# Substitutions in a minibinder against a DUF1364 domain-containing protein

The target was a DUF1364 domain-containing protein.

Target sequence: MKHKSKKITQSAKGEECQIRIPGVCNFNEETTVFCHLNGAGMALKNNDNEGAYGCSNCHAAMDGQLKTTFSHDELKLMHLEAVMRTQRILLEKELIVLK

Starting binder sequence: QKILKMRIDKDPDGKNYERLEVGEDDPEGRKKMVNMLKEAKKHYSKDTAKAVDKLIKAVESGASLNELNKLFQKLQKLLLYSKERITAGIHVVQ

Folding the sequences together gives this model.
């Protein structure tokens, strides 16, 4: 099923950051947003569930707005791991379902 | 005010973890942090255990939360890829 879901993106508010870049993450649940994997210029899946709960600092780091000592590939891996953790949370919240 | 938040994940999916919040003038939080780091260290490689020892010594010597956060950043590759992943960050409370 293909659709945008405001319920999924809005579900990030108040949630624990799943990206948790060491020394970068602010652990402030009030800043948590749904950080889509979609980068500029990439072929993209249409499902809104392909993202991670990320605090404002981790989101900025994934967008290249905040410096870290991690390489682009290391940041991508952390983002992908966070997506997997977030999928489990979305399933538990019944915001996504398995057929 | 500033709070250092630290998390130690016991498994890759994040179900088993320990979490701690430490304030700037928080001797009990610092004691808990040292105890958590000493326990986690037991599961690490020699190089990672040395990195954790640097953190422990800095906490015990009274390093500021900013100094501890900088040390976490410097050691992040060792801490992130450790058996029990350590992550930390500064939360500024309004």
């Amino acid at each position: 099923m293909k659709h945008k879901s405001k319920k999924i993106t809005q579900s990030a508010k108040g949630e624990e950051c799943q990206i948790r870049i060491p020394g970068v993450c602010n652990f402030n649940e009030e800043t948590t947003v749904f950080c889509h994997l979609n980068g500029a210029g990439m072929a993209l899946k249409n499902n809104d569930n392909e993202g991670a709960y990320g605090c404002s600092n981790c989101h900025a780091a994934m967008d290249g707005q905040l410096k870290t000592t991690f390489s682009h590939d290391e940041l991508k891996l952390m983002h992908l791991e966070a997506v997997m953790r977030t999928q489990r949370i979305l399933l538990e919240k019944e915001l996504i379902v398995l057929k | 005010q500033k709070i250092l938040k630290m998390r130690i994940d016991k498994d890759p999916d994040g179900k088993n973890y320990e979490r701690l919040e430490v304030g700037e003038d928080d001797p009990e939080g610092r004691k808990k942090m040292v105890n958590m780091l000493k326990e986690a260290k037991k599961h690490y490689s020699k190089d990672t255990a040395k990195a954790v020892d640097k953190l422990i010594k800095a906490v015990e010597s009274g390093a500021s939360l900013n100094e501890l956060n900088k040390l976490f950043q410097k050691l992040q590759k060792l801490l992130l890829y450790s058996k029990e992943r350590i992550t930390a960050g500064i939360h500024v409370v309004q």

Nothing was measured in the laboratory: every structure and every effect described here was a computational prediction.

## D13Q

D13Q appeared to have no effect on predicted binding. In a binder loop, D13 had only grazed target R85 and R88. The glutamine formed a backbone hydrogen bond to target R88, while the backbone bond between binder A88 and target G23 disappeared. The gain and loss may have offset each other, and the starting design remained the parent for the next mutant.

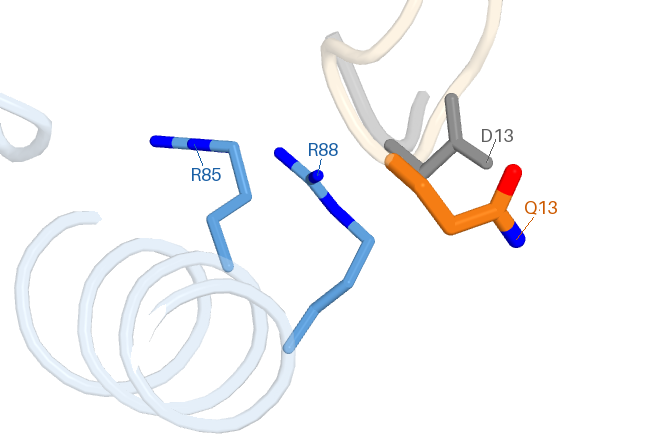
D13Q beside target R85 and R88, with the old side chain in gray, the new one in orange and target residues in blue. In every panel, a dashed line is a polar contact in that particular model; only those that persist from model to model count as bonds in the text.

## P12K

P12K could be thought of as a neutral substitution for modelled binding. Proline and lysine alike only brushed target R85 from this binder loop, which probably explained why an added positive charge near an arginine was tolerated. A hydrogen bond appeared elsewhere, from binder Y81 to target E74, without evident benefit. The parent was kept.

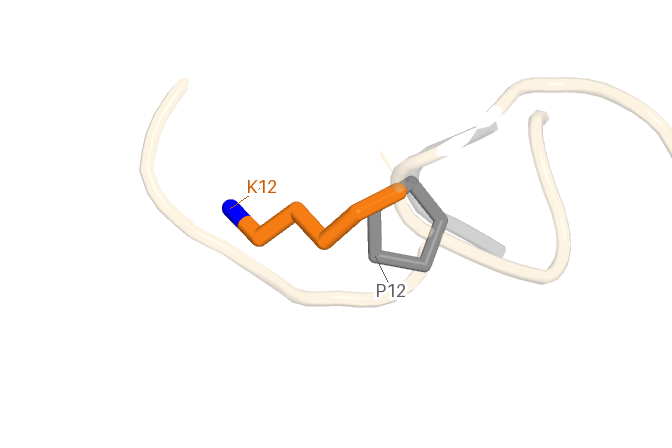
P12K on the binder, with no target residue near enough to be drawn.

## L80A, Y81R and H91Y

For predicted binding, the combination of L80A, Y81R and H91Y was neutral. In the binder's third helix, A80 kept leucine's packing against target P22 and F70 but no longer reached M78. Next to it, Y81 had scarcely met target E74, whereas arginine formed a salt bridge with it and lay against target F70. In the third strand, position 91 exchanged target N28 for R20 and F27.

The binder also shifted, and its K5 lost hold of target F27. The contacts seemed to have been redistributed without net gain, and the mutant was not carried forward.

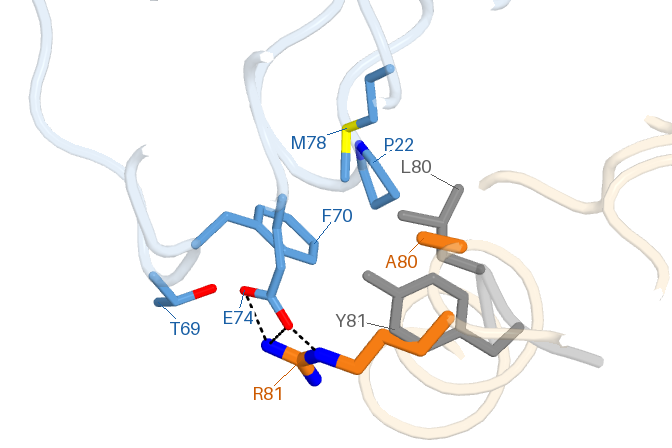
L80A and Y81R with target P22, T69, F70, E74 and M78.

## Q76I

With Q76I, the binder was predicted to hold the target about as firmly as before. From the third helix, Q76 had rested against target P22 and F70 and hydrogen-bonded to target T69. Isoleucine, whose side chain cannot form hydrogen bonds, retained only the P22 contact. This suggested that the glutamine's other interactions were dispensable. The parent was unchanged.

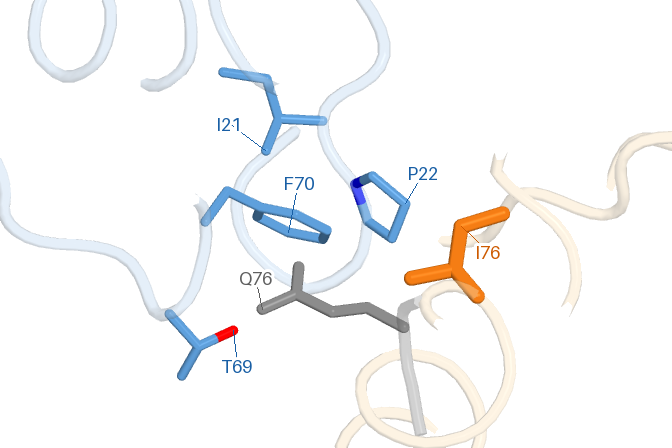
Q76I among target I21, P22, T69 and F70.

## K5M

The K5M mutant roughly matched the parent in computed affinity. In the binder's first strand, K5 had packed against target F27, hydrogen-bonded to its backbone and formed a salt bridge with target E29. Methionine preserved only the packing, while binder H91 gained a hydrogen bond to the backbone of target N26. A nonpolar contact with F27 therefore seemed sufficient here, although the substitution was not retained.

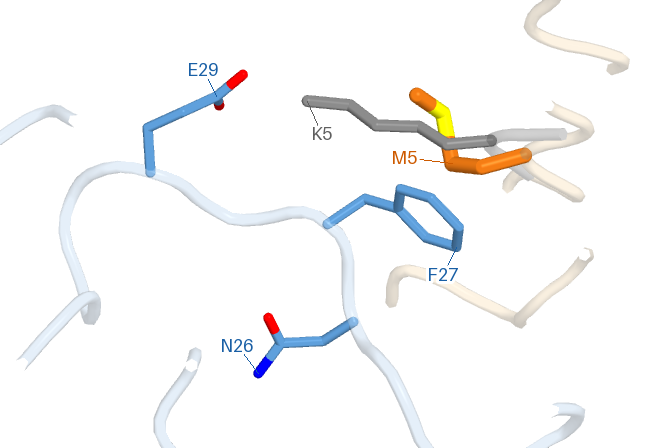
K5M near target N26, F27 and E29.

## R19P, Q76K and T87I

Together, R19P, Q76K and T87I appeared to impair predicted binding. Binder R19, in the second strand, had formed salt bridges with target E16 and E29. Binder Q76 and the third-strand T87 had both contacted target P22, with T87 also meeting target R20. The mutant could not be placed reliably, so its contacts were unknown. Proline may have disturbed the strand as well as removing the charge, but no single substitution could be blamed, and none was kept.

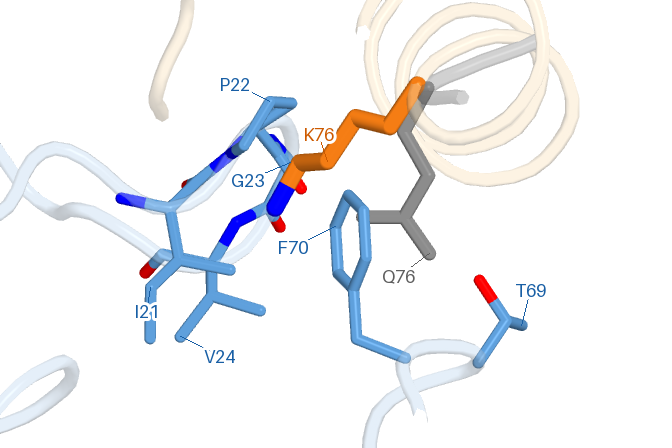
Q76K, overlaid on the parent's pose, with target I21, P22, G23, V24, T69 and F70.

## R7K, D9E and N69A

R7K, D9E and N69A amounted to a downgrade in modelled binding. In the binder's first strand, R7 had paired with target E16 and D9 with target R20, while N69 in the third helix had lightly touched target G23. No dependable arrangement of the complex emerged. Both strand substitutions conserved charge, so side-chain length and shape may have mattered, although an effect of N69A could not be excluded. The parent stood.

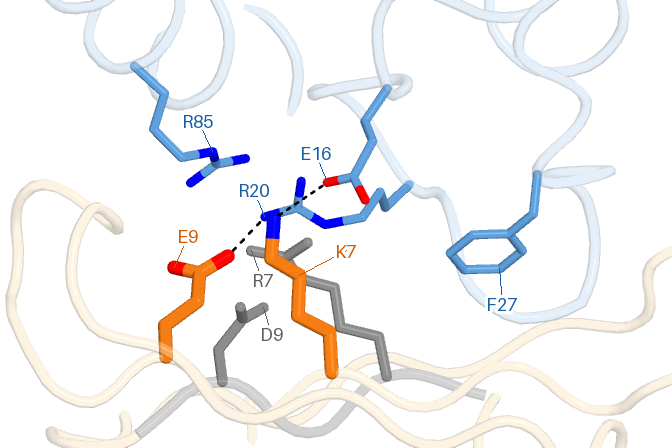
R7K and D9E with target E16, R20, F27 and R85.

## D9A, R19W and Y81L

For predicted binding, the set of D9A, R19W and Y81L was detrimental. It removed the binder charges that had paired with target R20, E16 and E29, along with a tyrosine at the margin of target E74. The mutant's position on the target was too uncertain to assign new contacts. Nonpolar side chains plausibly suited this charged surface poorly, but their individual effects were unresolved, and the set was dropped.

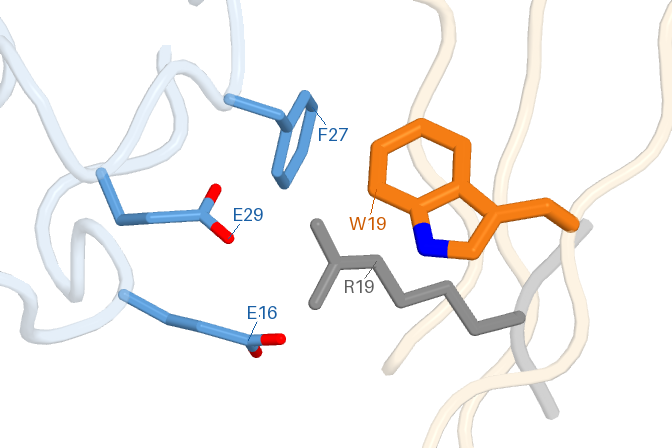
R19W beside target E16, F27 and E29.

## K15N

With K15N, the modelled binder held the target about as firmly as the parent did. K15, in a binder loop, had made no persistent contact, whereas asparagine lay against target R88 and hydrogen-bonded to it. A neutral amide is a more natural partner for arginine than lysine is, yet, as with D13Q, a new bond to this residue brought no clear advantage. The lysine was retained.

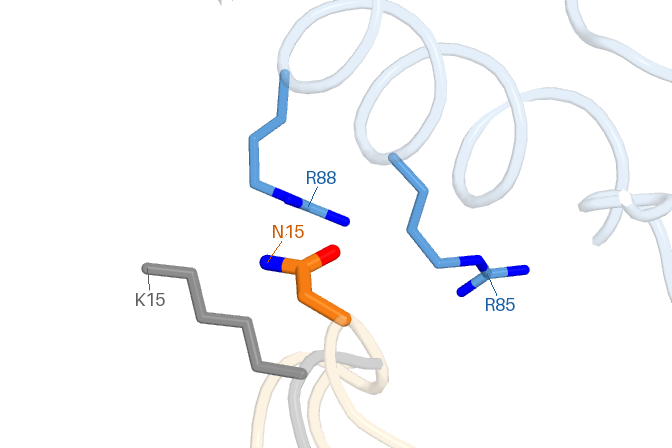
K15N near target R85 and R88.

## R19K, T87S and A88G

The mutant carrying R19K, T87S and A88G was comparable to the parent in expected affinity. Binder K19 lost arginine's salt bridges and only skimmed target E29. In the third strand, the smaller S87 gave up packing against target R20 and P22, and G88 lacked the backbone bond to target G23. The binder shifted, however, and its Y17 packed against and hydrogen-bonded to target E16, which may have compensated. The parent was again kept.

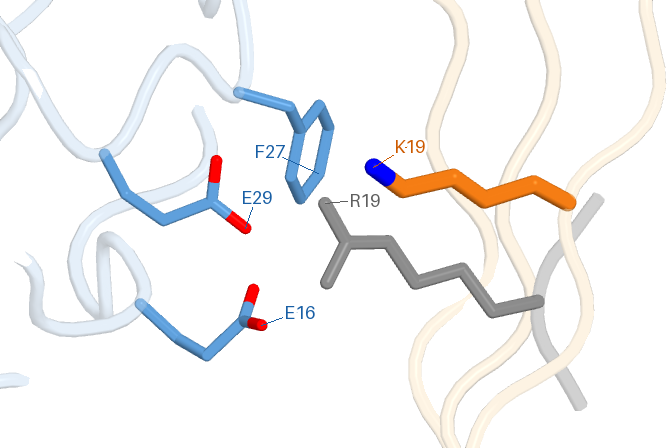
R19K with target E16, F27 and E29.

## H91Q

H91Q appeared to improve predicted binding greatly, and this mutant became the parent. In the binder's third strand, histidine had packed against target N28, whereas glutamine made only glancing contact with the target loop at N26, F27 and N28. Elsewhere, binder G14 gained a backbone hydrogen bond to target R88, but binder Q76 left target F70 and binder A88 lost its bond to target G23.

These contacts did not readily explain so large a gain. A flexible amide may have been easier to accommodate beside the loop than a ring, which would fit the lack of improvement in the earlier mutant containing H91Y.

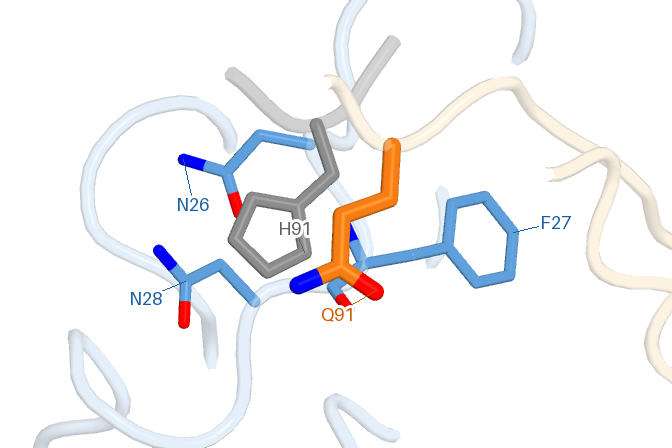
H91Q alongside target N26, F27 and N28.

## Q73E

Against the new parent, Q73E was best regarded as a downgrade in predicted binding. Glutamine and glutamate both packed against target P22 and G23 from the binder's third helix, so the local contacts gave no clear reason. Placing a charge there without a hydrogen-bonding partner may have been costly. Other contacts also changed: binder K5 lost its salt bridge to target E29, while binder K77 gained a hydrogen bond to the backbone of target T69. The H91Q design remained the parent.

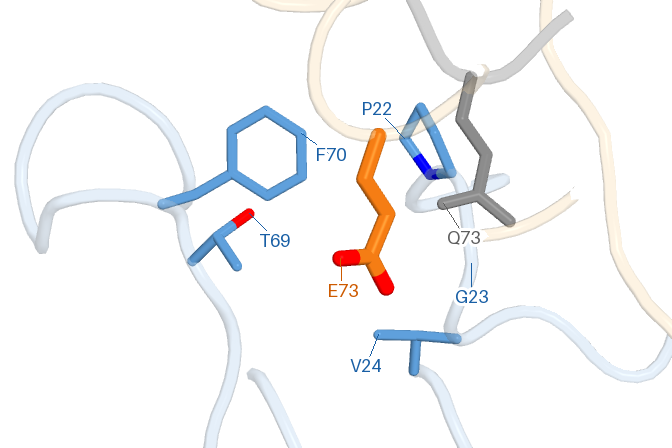
Q73E with target P22, G23, V24, T69 and F70.

## K5P, Q73E and Q76G

For computed binding, the combination of K5P, Q73E and Q76G was strongly beneficial, and it joined H91Q in the parent. Binder P5 kept the packing against target F27 without lysine's polar interactions, much as methionine had. Binder Q76 had rested on target P22, which glycine hardly reached. Binder E73 stayed against target P22 but left G23, now packing against target T69 and F70 and hydrogen-bonding to T69. Binder N69 took up the contact with target G23 and bonded to its backbone, while binder D9 lost its salt bridge to target R20.

Since Q73E alone had been unfavorable, the gain required at least one of its companions. Removing the side chain at position 76, about a helical turn away, may have let the glutamate reach a polar partner. Neither K5P nor Q76G was examined alone, however, so the credit belonged to the set.

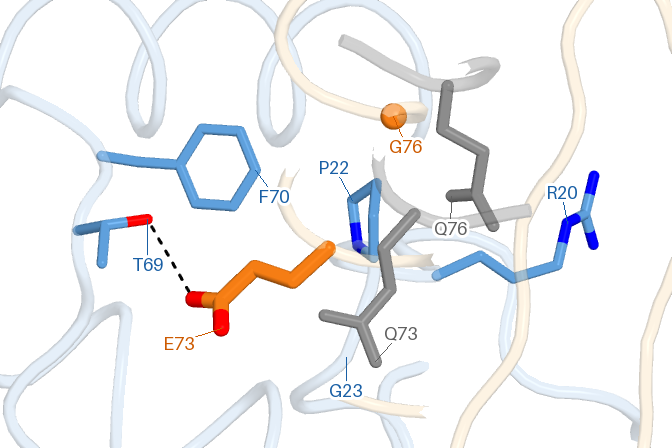
Q73E and Q76G with target R20, P22, G23, T69 and F70.

## R7K, K70E and L80I

With R7K, K70E and L80I, the binder was predicted to hold the target far less firmly. Binder R7 had paired with target E16 and lain against R20, binder L80 had packed against the target helix at E74, L77 and M78, and binder K70 had lacked a lasting partner. The mutant had no trustworthy placement. Lysine lacks arginine's flat guanidinium group, and isoleucine branches closer to the backbone than leucine, so either could have spoiled the fit. The charge reversal at position 70 might also have contributed. None was adopted.

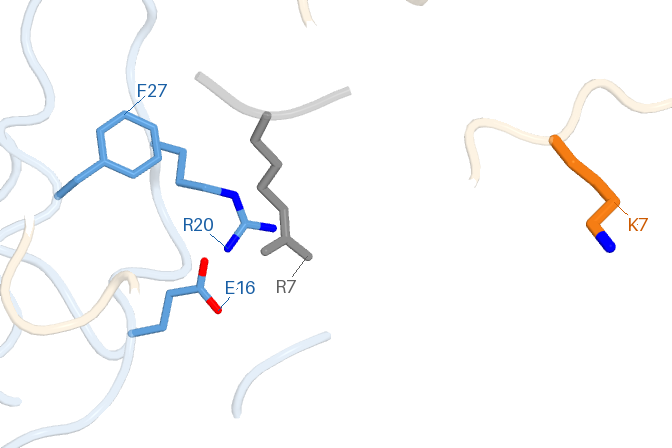
R7K, superimposed on the parent's pose, with target E16, R20 and F27.

## A88M

In the A88M mutant, computed affinity fell far below that of the parent. The backbone hydrogen bond from this third-strand position to target G23 survived, but binder E73 lost its packing against target P22 and F70 and its hydrogen bond to T69. New packing of binder F72 against target P22 and a restored salt bridge from binder D9 to target R20 did not make up the difference. The bulkier side chain probably acted indirectly, by disturbing how the third helix sat on the target. Alanine was retained.

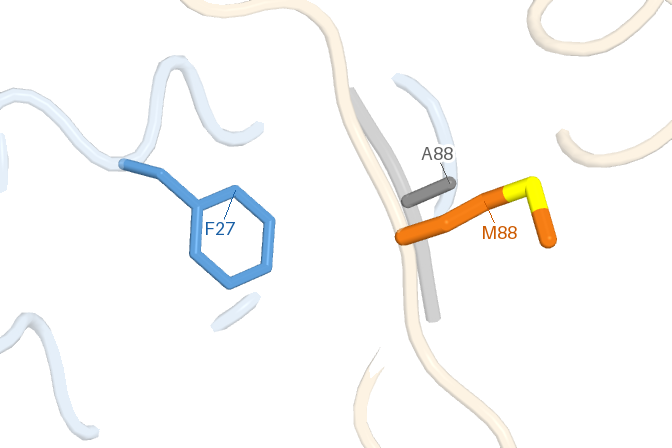
A88M with target F27.

## K77G, L80A and A88K

K77G, L80A and A88K together appeared to impair predicted binding severely. Binder K77 had formed a salt bridge with target E74, packed against F70 and hydrogen-bonded to the backbone of T69. Binder L80 had rested on the target helix, and binder A88 had bonded to target G23. The new contacts could not be determined with confidence. Truncating the helical side chains probably removed useful interactions, and lysine at position 88 may have repeated the problem seen with methionine. L80A had been tolerated earlier, but in another parent and with other companions. The parent was left as it was.

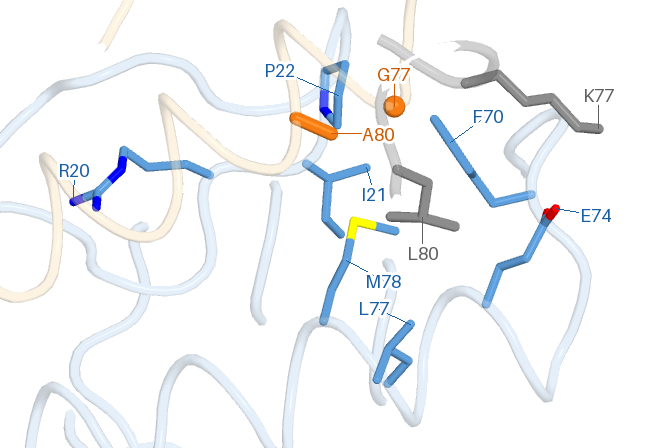
L80A and K77G, laid onto the parent's pose, with target R20, I21, P22, F70, E74, L77 and M78.

## The design carrying K5P, Q73E, Q76G and H91Q

The best design overall combined K5P, Q73E, Q76G and H91Q. It was predicted to bind far better than the starting design, and its interface was modelled with confidence.

Final binder sequence: QKILPMRIDKDPDGKNYERLEVGEDDPEGRKKMVNMLKEAKKHYSKDTAKAVDKLIKAVESGASLNELNKLFEKLGKLLLYSKERITAGIQVVQ

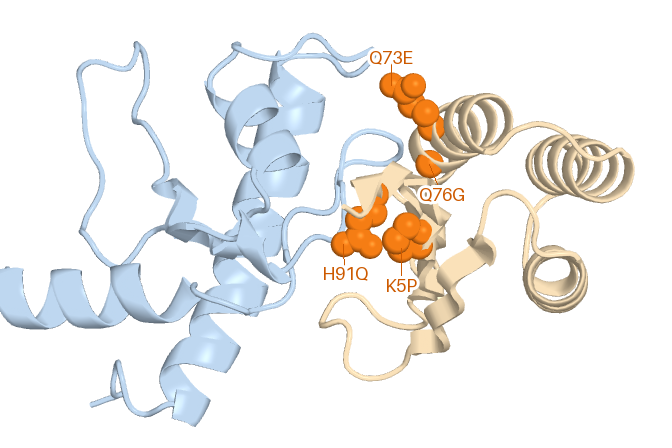
The whole final complex, with the target in pale blue, the binder in pale orange and the side chains that differ from the start as orange spheres.

The predictions favored a binder whose third helix covered target P22, G23, T69 and F70 and the adjoining target helix. This meant an amide at binder position 69 for the target G23 backbone, a lysine at 77 for target F70 and E74, and a leucine at 80 for target L77 and M78. Glutamate at 73, bonded to target T69, was favored only in the company of glycine at 76 and proline at 5.

On the binder's strands, the favored design paired R7 and R19 with target E16, and binder R85 with target E81. It also offered a nonpolar contact at position 5 for target F27, threonine at 87 for target P22, and a small residue at 88 with its backbone bonded to target G23. Glutamine at 91, beside target N28, was the only substitution that improved predicted binding by itself.

The predictions argued against bulk at binder position 88 and against introducing E73 alone. Less certainly, because these substitutions came in groups, they disfavored lysine at 7, proline or tryptophan at 19, and trimming K77 and L80 together. Substitutions in the binder loop at 12, 13 and 15 offered no predicted advantage, even when they added a hydrogen bond.